# A nanobody against bacterial Thioesterase III

A tryptophan, set between a threonine and a pair of valines, marks a strand of bacterial Thioesterase III that this nanobody faces. Helices and a loop complete the site. All structures and binding effects here come from computer prediction, not from laboratory experiments.

Target sequence: MPISPTYVKSFTIPQNAIDENGHVNNVVYVQWMQDIAVEHYASIGGIEAQGPDATWVVRSHKVEYFLPAYEGEEVEVRTWVENIQRVRSLRKYEFVRKADEKILVKGETDWVFVDIKSGRPLAIPKEVAGVFEDLGMSEK

Starting nanobody: EVQLVESGGGLVQAGGSLRLSCVASGIGSLGYFMAWYRQPPGNERDWVATIAISGTYYADSVKGRFTVSRDNAKNTLYLQMNSLEPEDTATYYCWDGLRDIWGQGTLVTVSS

Co-folded model of the target and the binder:
């Protein structure tokens, strides 16, 4: 069960995302996943809550490609936190083509909360976990 | 497997500048959590700087003088070192924090 509200953003697929095969480069989706995750986290106060001595790193991405997408298509990106464990957060993503409401790509990222010096996992403080919970789309 | 190779070290006078490079080679890319450490002669390794997805972080002793950056197209991590002091003399190592891979180091000597 998701512990955070879904964060939603729409954008038009730019030409620079297109590879030699004429559709969105599969690797570009990983960049978009990371971008929207940081945007969501910042928008709900996460950067302030975590403080100066900790950050989040990616342990892994999983990406499933269902349909190709093309320059000029409108895409709605949806992301939410599915769960938080002691040191990890599972984030999920859906990329949906607006014209026909079809899912283009599904993704997930295993984020780990770490010390900025050692890279060692840290327990997620209640303040940080709290920015995801029960906030809805509220403050934005 | 990924290998990290540092370069750009050398002898420089106090107040000078150097730019260190760390190239990720082999199969793979520069990691998402990279750091610079330094080991002064006869001492333990000290943390210098970290670059992560959401930002850059510095030891107090180098803030304002050193800048960490990355060029993903070149699989290269950089450390720009300005206003060098004799206390900055050390072997500098890049570290992939998630893979726990260290480079072999590049020596920086700052003379007074």
């Amino acid at each position: 069960m998701p512990i955070s509200p879904t964060y939603v953003k729409s954008f038009t697929i730019p030409q620079n995302a297109i590879d030699e095969n004429g559709h969105v480069n599969n690797v570009v989706y990983v960049q978009w996943m990371q971008d929207i995750a940081v945007e969501h986290y910042a928008s709900i106060g996460g950067i302030e809550a975590q403080g100066p001595d900790a950050t989040w790193v990616v342990r892994s991405h999983k990406v499933e490609y269902f349909l190709p997408a093309y320059e000029g298509e409108e895409v709605e990106v949806r992301t939410w936190v599915e769960n938080i464990q002691r040191v990890r957060s599972l984030r999920k993503y859906e990329f949906v083509r607006k014209a026909d409401e079809k899912i283009l790509v599904k993704g997930e990222t295993d984020w780990v909360f770490v010390d900025i010096k050692s890279g060692r996992p840290l327990a997620i403080p209640k303040e940080v976990a709290g920015v995801f919970e029960d906030l809805g789309m509220s403050e934005k | 497997e990924v290998q990290l190779v540092e370069s750009g070290g050398g002898l420089v006078q106090a107040g000078g500048s150097l730019r260190l490079s760390c190239v990720a080679s082999g199969i793979g890319s520069l990691g998402y959590f990279m750091a610079w450490y330094r080991q002064p002669p006869g001492n333990e390794r000290d943390w210098v700087a970290t670059i992560a997805i959401s930002g850059t972080y510095y030891a107090d002793s180098v803030k304002g003088r050193f800048t960490v950056s990355r060029d993903n197209a070149k699989n290269t991590l950089y450390l720009q070192m300005n206003s060098l002091e004799p206390e900055d003399t050390a072997t500098y190592y890049c570290w992939d924090g998630l893979r726990d891979i260290w480079g072999q180091g590049t020596l920086v000597t700052v003379s007074s």

Residues are numbered sequentially along each chain, not by an antibody scheme. Each candidate is compared with the parent sequence, the best design up to that point.

## The target's loop and neighboring strand

Does T50S bring about stronger predicted binding than the starting nanobody has? No, binding weakens. Binder Thr50, in CDR2, hydrogen-bonds to the backbone of target Ile116, while the serine candidate has no reliable placement. Serine keeps the hydroxyl, so threonine's methyl may help position it.

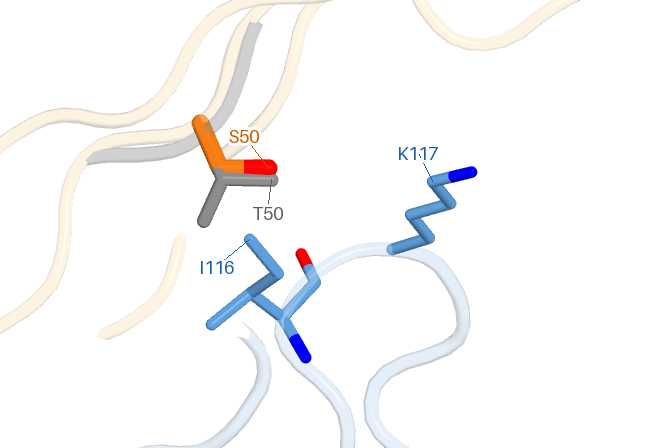
T50S overlaid on the parent's pose near target Ile116 and Lys117, with the old side chain gray, the new one orange and the target blue. Throughout, dashed lines are the polar contacts of just the one model drawn; some don't hold up in repeat predictions, and the text doesn't count them.

Does L98N strengthen the binder's modelled hold on the target? No, it gets weaker. Binder Leu98, in CDR3, rests against target Val57, and with asparagine the pose becomes uncertain. A polar amide probably suits that nonpolar neighbor poorly.

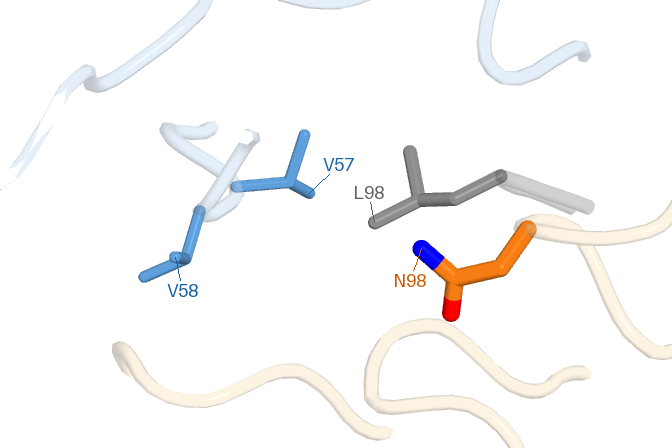
L98N beside target Val57 and Val58.

What is the net predicted effect of F33N/A52P/Y57G? A large loss in binding, with no dependable pose. In the parent, CDR1's Phe33 covers target Thr55, Val57, Val114, Ile116 and Gly119. In CDR2, Ala52 grazes target Thr55, and Tyr57 hydrogen-bonds to that threonine while lying against it and Ile116. Removing both rings plausibly costs much packing, though the mutations cannot be judged separately.

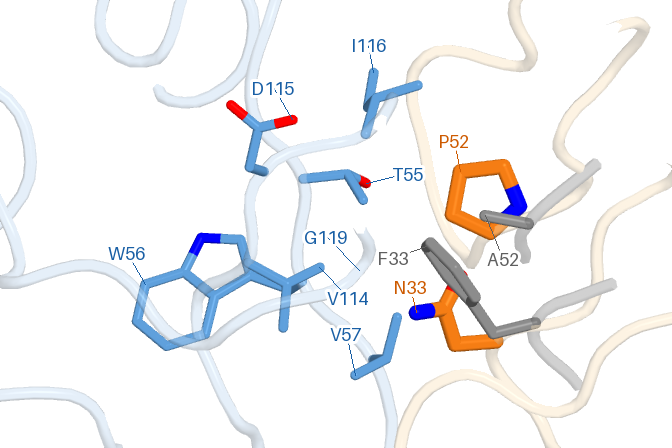
F33N and A52P near target Thr55, Val57, Val114 and Ile116.

Is the A52N variant predicted to bind more tightly than the parent? No, binding is weaker and the pose unsettled. Binder Ala52 only brushes target Thr55, so its contacts explain little; a larger side chain may simply not fit.

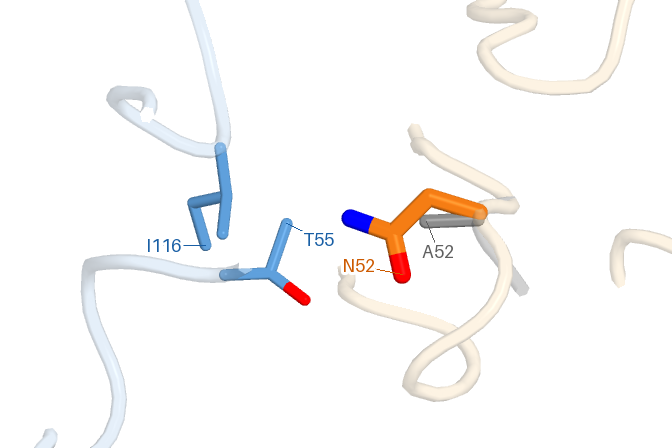
A52N overlaid on the parent's pose near target Thr55 and Ile116.

## CDR1, CDR2 and the surface around target Trp56

Is the computed effect of Y32W/F33L/S54L on affinity positive, negative or null? Positive, and this candidate becomes the parent sequence. Binder Tyr32, in CDR1, touches target Gln34, whereas Trp32 lies on target Val57 and Val58. Leu33 keeps the Val57 contact but covers less than phenylalanine. In CDR2, Ser54's hydrogen bond to target Thr55 gives way to Leu54 packing against target Val38, Tyr41 and Trp56. Binder Trp95 also reaches target Lys117. Burying more nonpolar surface may explain the gain, but no single mutation can take the credit.

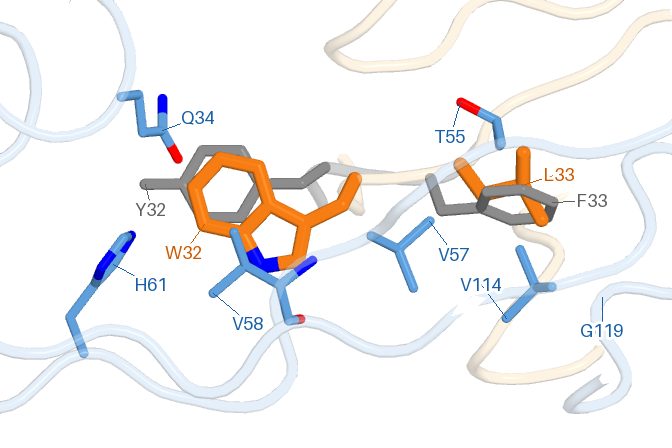
F33L and Y32W near target Gln34, Val57, Val58 and Val114.

What is the expected affinity change for L33I? None to speak of, so leucine stays. Binder Ile33 keeps target Val57 and adds Ile116, while binder Ala52 loses touch with target Thr55. These equally sized hydrophobic side chains seem interchangeable here.

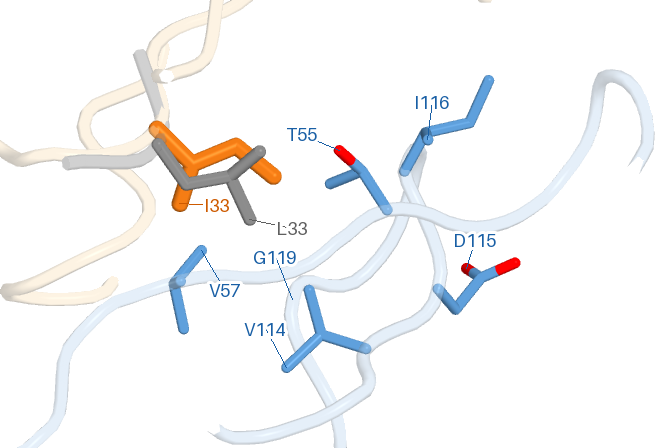
L33I near target Val57, Val114 and Ile116.

Does L33A bring about stronger predicted binding than the parent's? No, binding weakens sharply, and no trustworthy pose emerges. Alanine is probably too short to replace binder Leu33 against target Val57. Together with the isoleucine result, this suggests that the position needs nonpolar bulk.

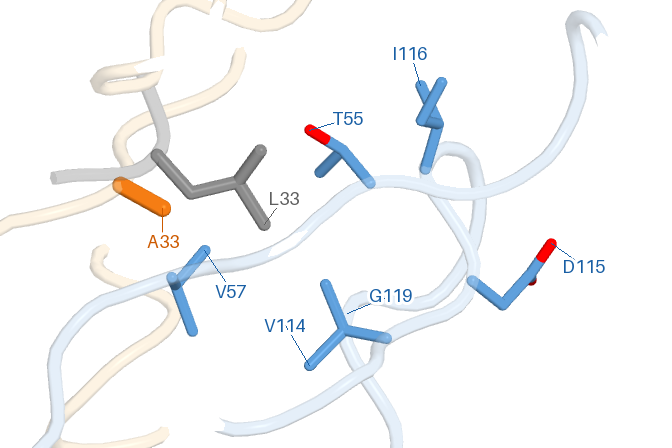
L33A near target Val57, Val114 and Ile116.

Does W32Y/L54G/R99N strengthen the modelled hold on the target? No, it gets much weaker, and the binder's placement is unclear. The mutations shrink the binder's ring on target Val57 and Val58 and remove its leucine from target Val38, Tyr41 and Trp56. CDR3's Arg99 has no lasting contact to lose. Lost packing is a likely cause, although the changes are not separated.

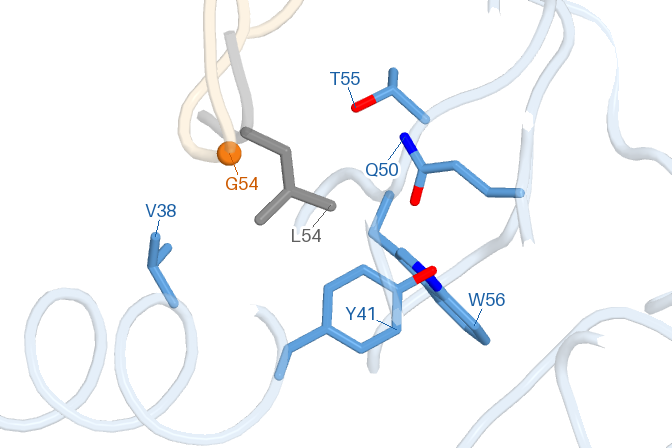
L54G near target Val38, Tyr41 and Trp56.

What is the net predicted effect of L33Q/T50Y/I53T? A large loss, without a credible pose. The parent's Leu33 meets target Val57, its Thr50 bonds to the backbone of target Ile116, and its Ile53, in CDR2, touches target Val58 and Trp111. Added polarity at 33 and 53, or crowding at 50, could each contribute.

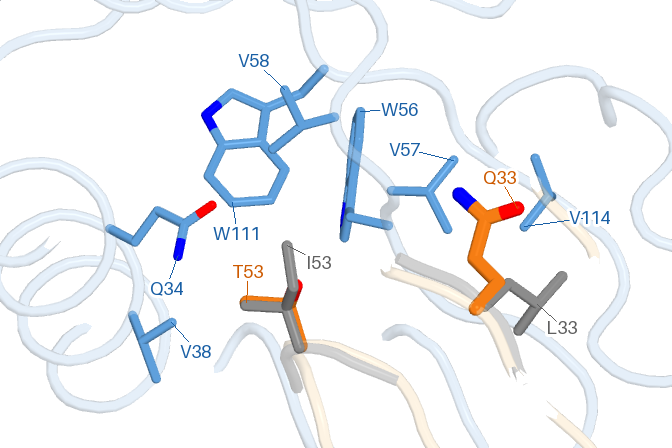
I53T and L33Q overlaid on the parent's pose near target Val57, Val58 and Trp111.

Is the I53P variant predicted to bind more tightly than the parent? Yes, and proline is carried forward. Binder residue 53 keeps target Trp111 and trades Val58 for Gln34 and Val57. Binder Trp32 gains target His61, while binder Leu54 leaves target Val38 and binder Tyr57 loses a hydrogen bond to target Gln50. With contacts both gained and lost, the benefit may come from proline stiffening CDR2 in a suitable shape.

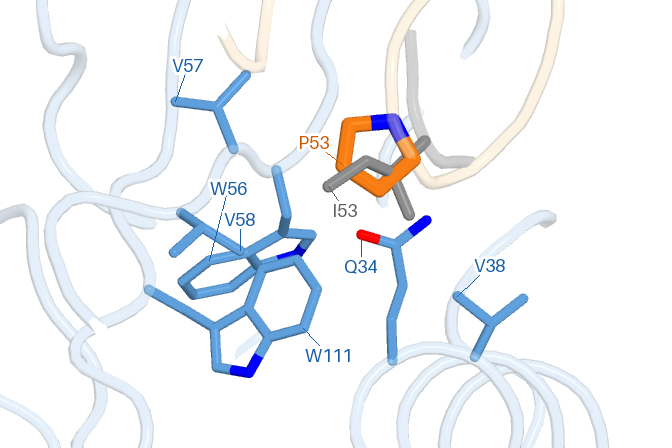
I53P near target Gln34, Val57, Val58 and Trp111.

## The helix face and the loop backbone

Is the computed effect of L54H/Y57F/L98F on affinity positive, negative or null? Strongly negative, with the pose left in doubt. Histidine brings polarity where binder Leu54 now meets target Tyr41, Ile47 and Trp56. Binder Phe57 lacks a hydroxyl for bonding to target Thr55, and binder Phe98 is bulkier than the leucine beside target Val57. Any of these could be responsible.

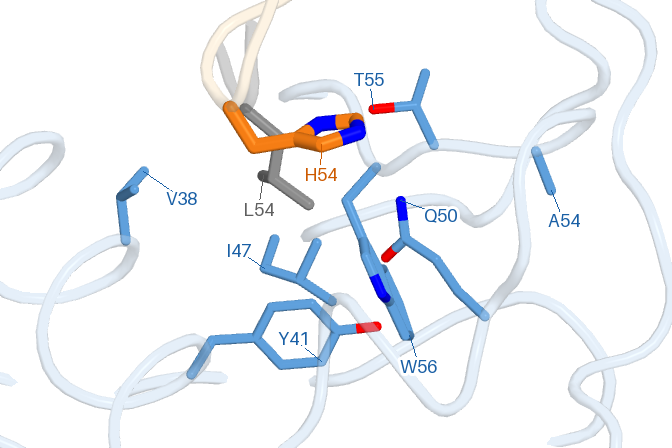
L54H overlaid on the parent's pose near target Tyr41, Ile47 and Trp56.

What is the expected affinity change for W95E? A large decrease, with no convincing pose. Binder Trp95, in CDR3, lies against target Lys117 and Ser118. Glutamate might seem a natural partner for lysine, but its charge apparently cannot replace the ring's broad surface.

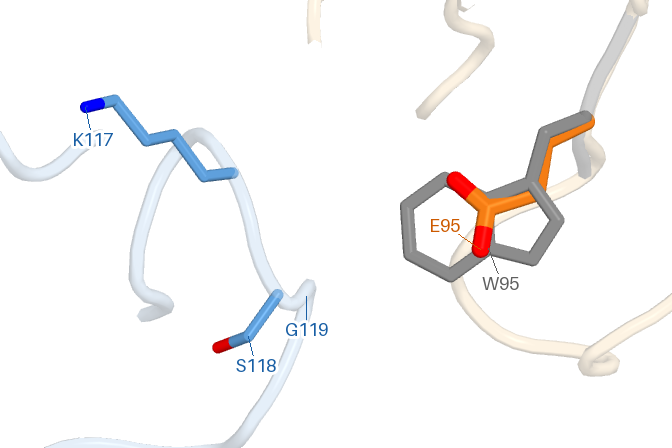
W95E overlaid on the parent's pose near target Lys117 and Ser118.

Does T50I bring about stronger predicted binding than the parent's? No, binding weakens greatly. Binder Ile50 still touches target Ile116 but cannot hydrogen-bond to its backbone. Binder Leu33 also loses target Val57, and framework Trp47 loses target Ile116. Taken with the serine result, this suggests that the position needs both threonine's hydroxyl and its branched shape.

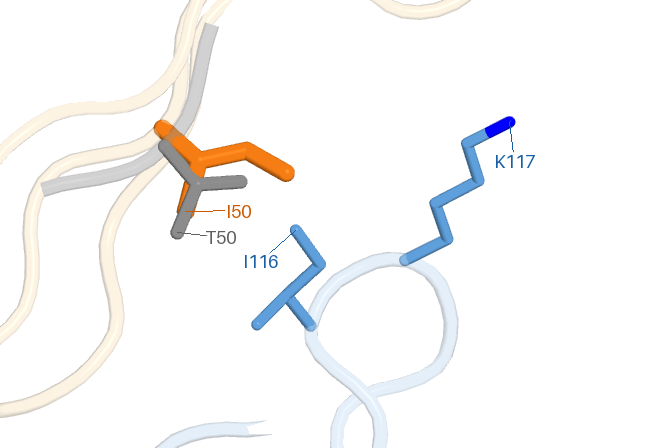
T50I beside target Ile116 and Lys117.

## CDR1 and its surroundings

Does G28I strengthen the modelled hold on the target? Yes, and this candidate becomes the parent. Neither glycine nor isoleucine at this CDR1 position makes lasting contact with the target. Nearby, however, binder Gly31 gains a backbone-to-backbone hydrogen bond with target Val58. Binder Trp32 picks up target Val57 while losing His61, and binder Leu33 gains target Ile116. Replacing a flexible glycine may settle CDR1 against the strand.

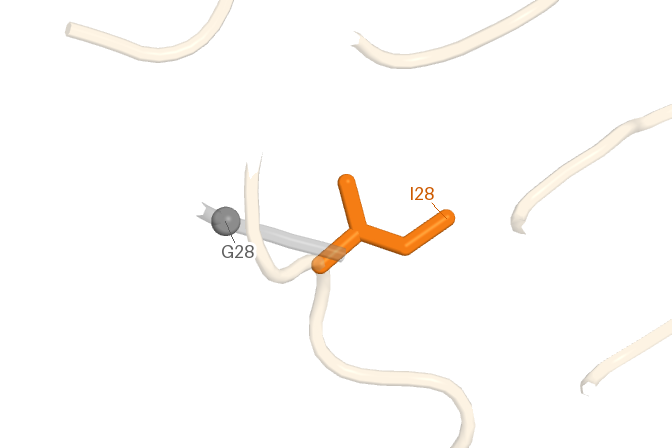
G28I, with the old binder overlaid on the new pose and no target residue close enough to draw.

What is the net predicted effect of L33W/L54A/Y57K? A large loss, and the binder has no assured position. Tryptophan may crowd the spot where binder Leu33 now meets target Val57, Val114, Ile116 and Gly119. Alanine offers less than leucine to target Tyr41, Ile47 and Trp56, and lysine replaces the tyrosine engaging target Thr55 and Ile116. Their individual shares are unknown.

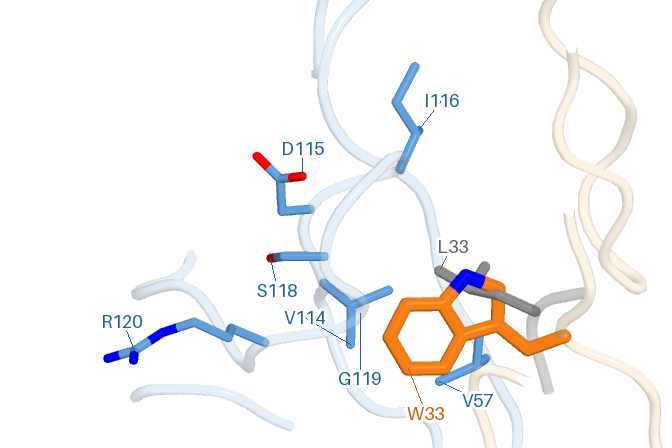
L33W overlaid on the parent's pose near target Val57, Val114, Ile116 and Gly119.

Is the W32Y/L33R/L54T variant predicted to bind more tightly than the parent? No, binding is far weaker and the pose unreliable. The binder presents a smaller ring to target Val57 and Val58, a charge to the nonpolar patch around target Val114, and a short polar residue to target Trp56. All plausibly erode hydrophobic packing, though none is isolated here.

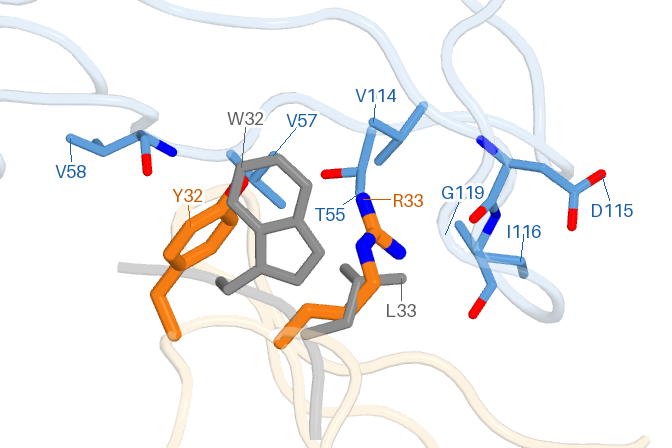
L33R and W32Y overlaid on the parent's pose near target Val57, Val58, Val114 and Ile116.

## The whole interface

The best design carries G28I/Y32W/F33L/I53P/S54L. Its interface is modelled with confidence, and its predicted binding is far stronger than the starting nanobody's.

Its sequence: EVQLVESGGGLVQAGGSLRLSCVASGIISLGWLMAWYRQPPGNERDWVATIAPLGTYYADSVKGRFTVSRDNAKNTLYLQMNSLEPEDTATYYCWDGLRDIWGQGTLVTVSS

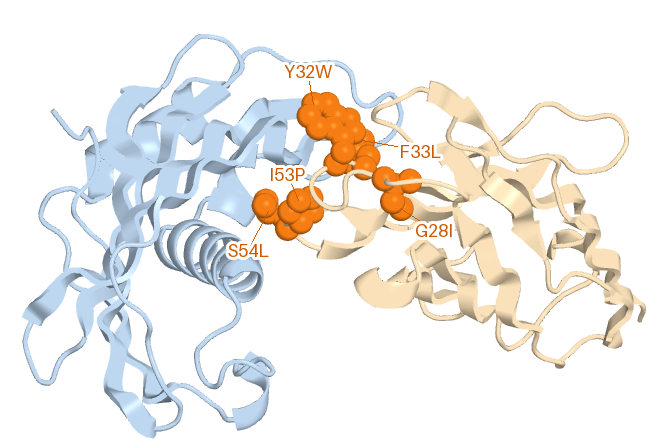
The final complex, with the target pale blue, the binder pale orange and side chains that differ from the start shown as orange spheres.

What does this target want from a binder? The predictions favor nonpolar coverage of its strands and helix face: binder Trp32 over target Val57 and Val58, leucine or isoleucine at binder position 33, Pro53 against target Trp111, and Leu54 among target Tyr41, Ile47 and Trp56. Support for Trp32 and Leu54 comes only from combined mutations. Binder Ile28 appears to help indirectly, by shaping CDR1.

Hydrogen bonds anchor this packing, from binder Gly31, Tyr37 and Thr50 to the backbones of target Val58, Lys117 and Ile116 respectively, and from binder Tyr57 to target Thr55. Binder Trp47 and Trp95 cover the target's loop.

The predictions argue against replacing the binder's Thr50, cutting position 33 down to alanine, putting asparagine at 52 or 98, or trading Trp95 for an acid. Combinations that place small, polar or charged residues on the hydrophobic patches also fare poorly.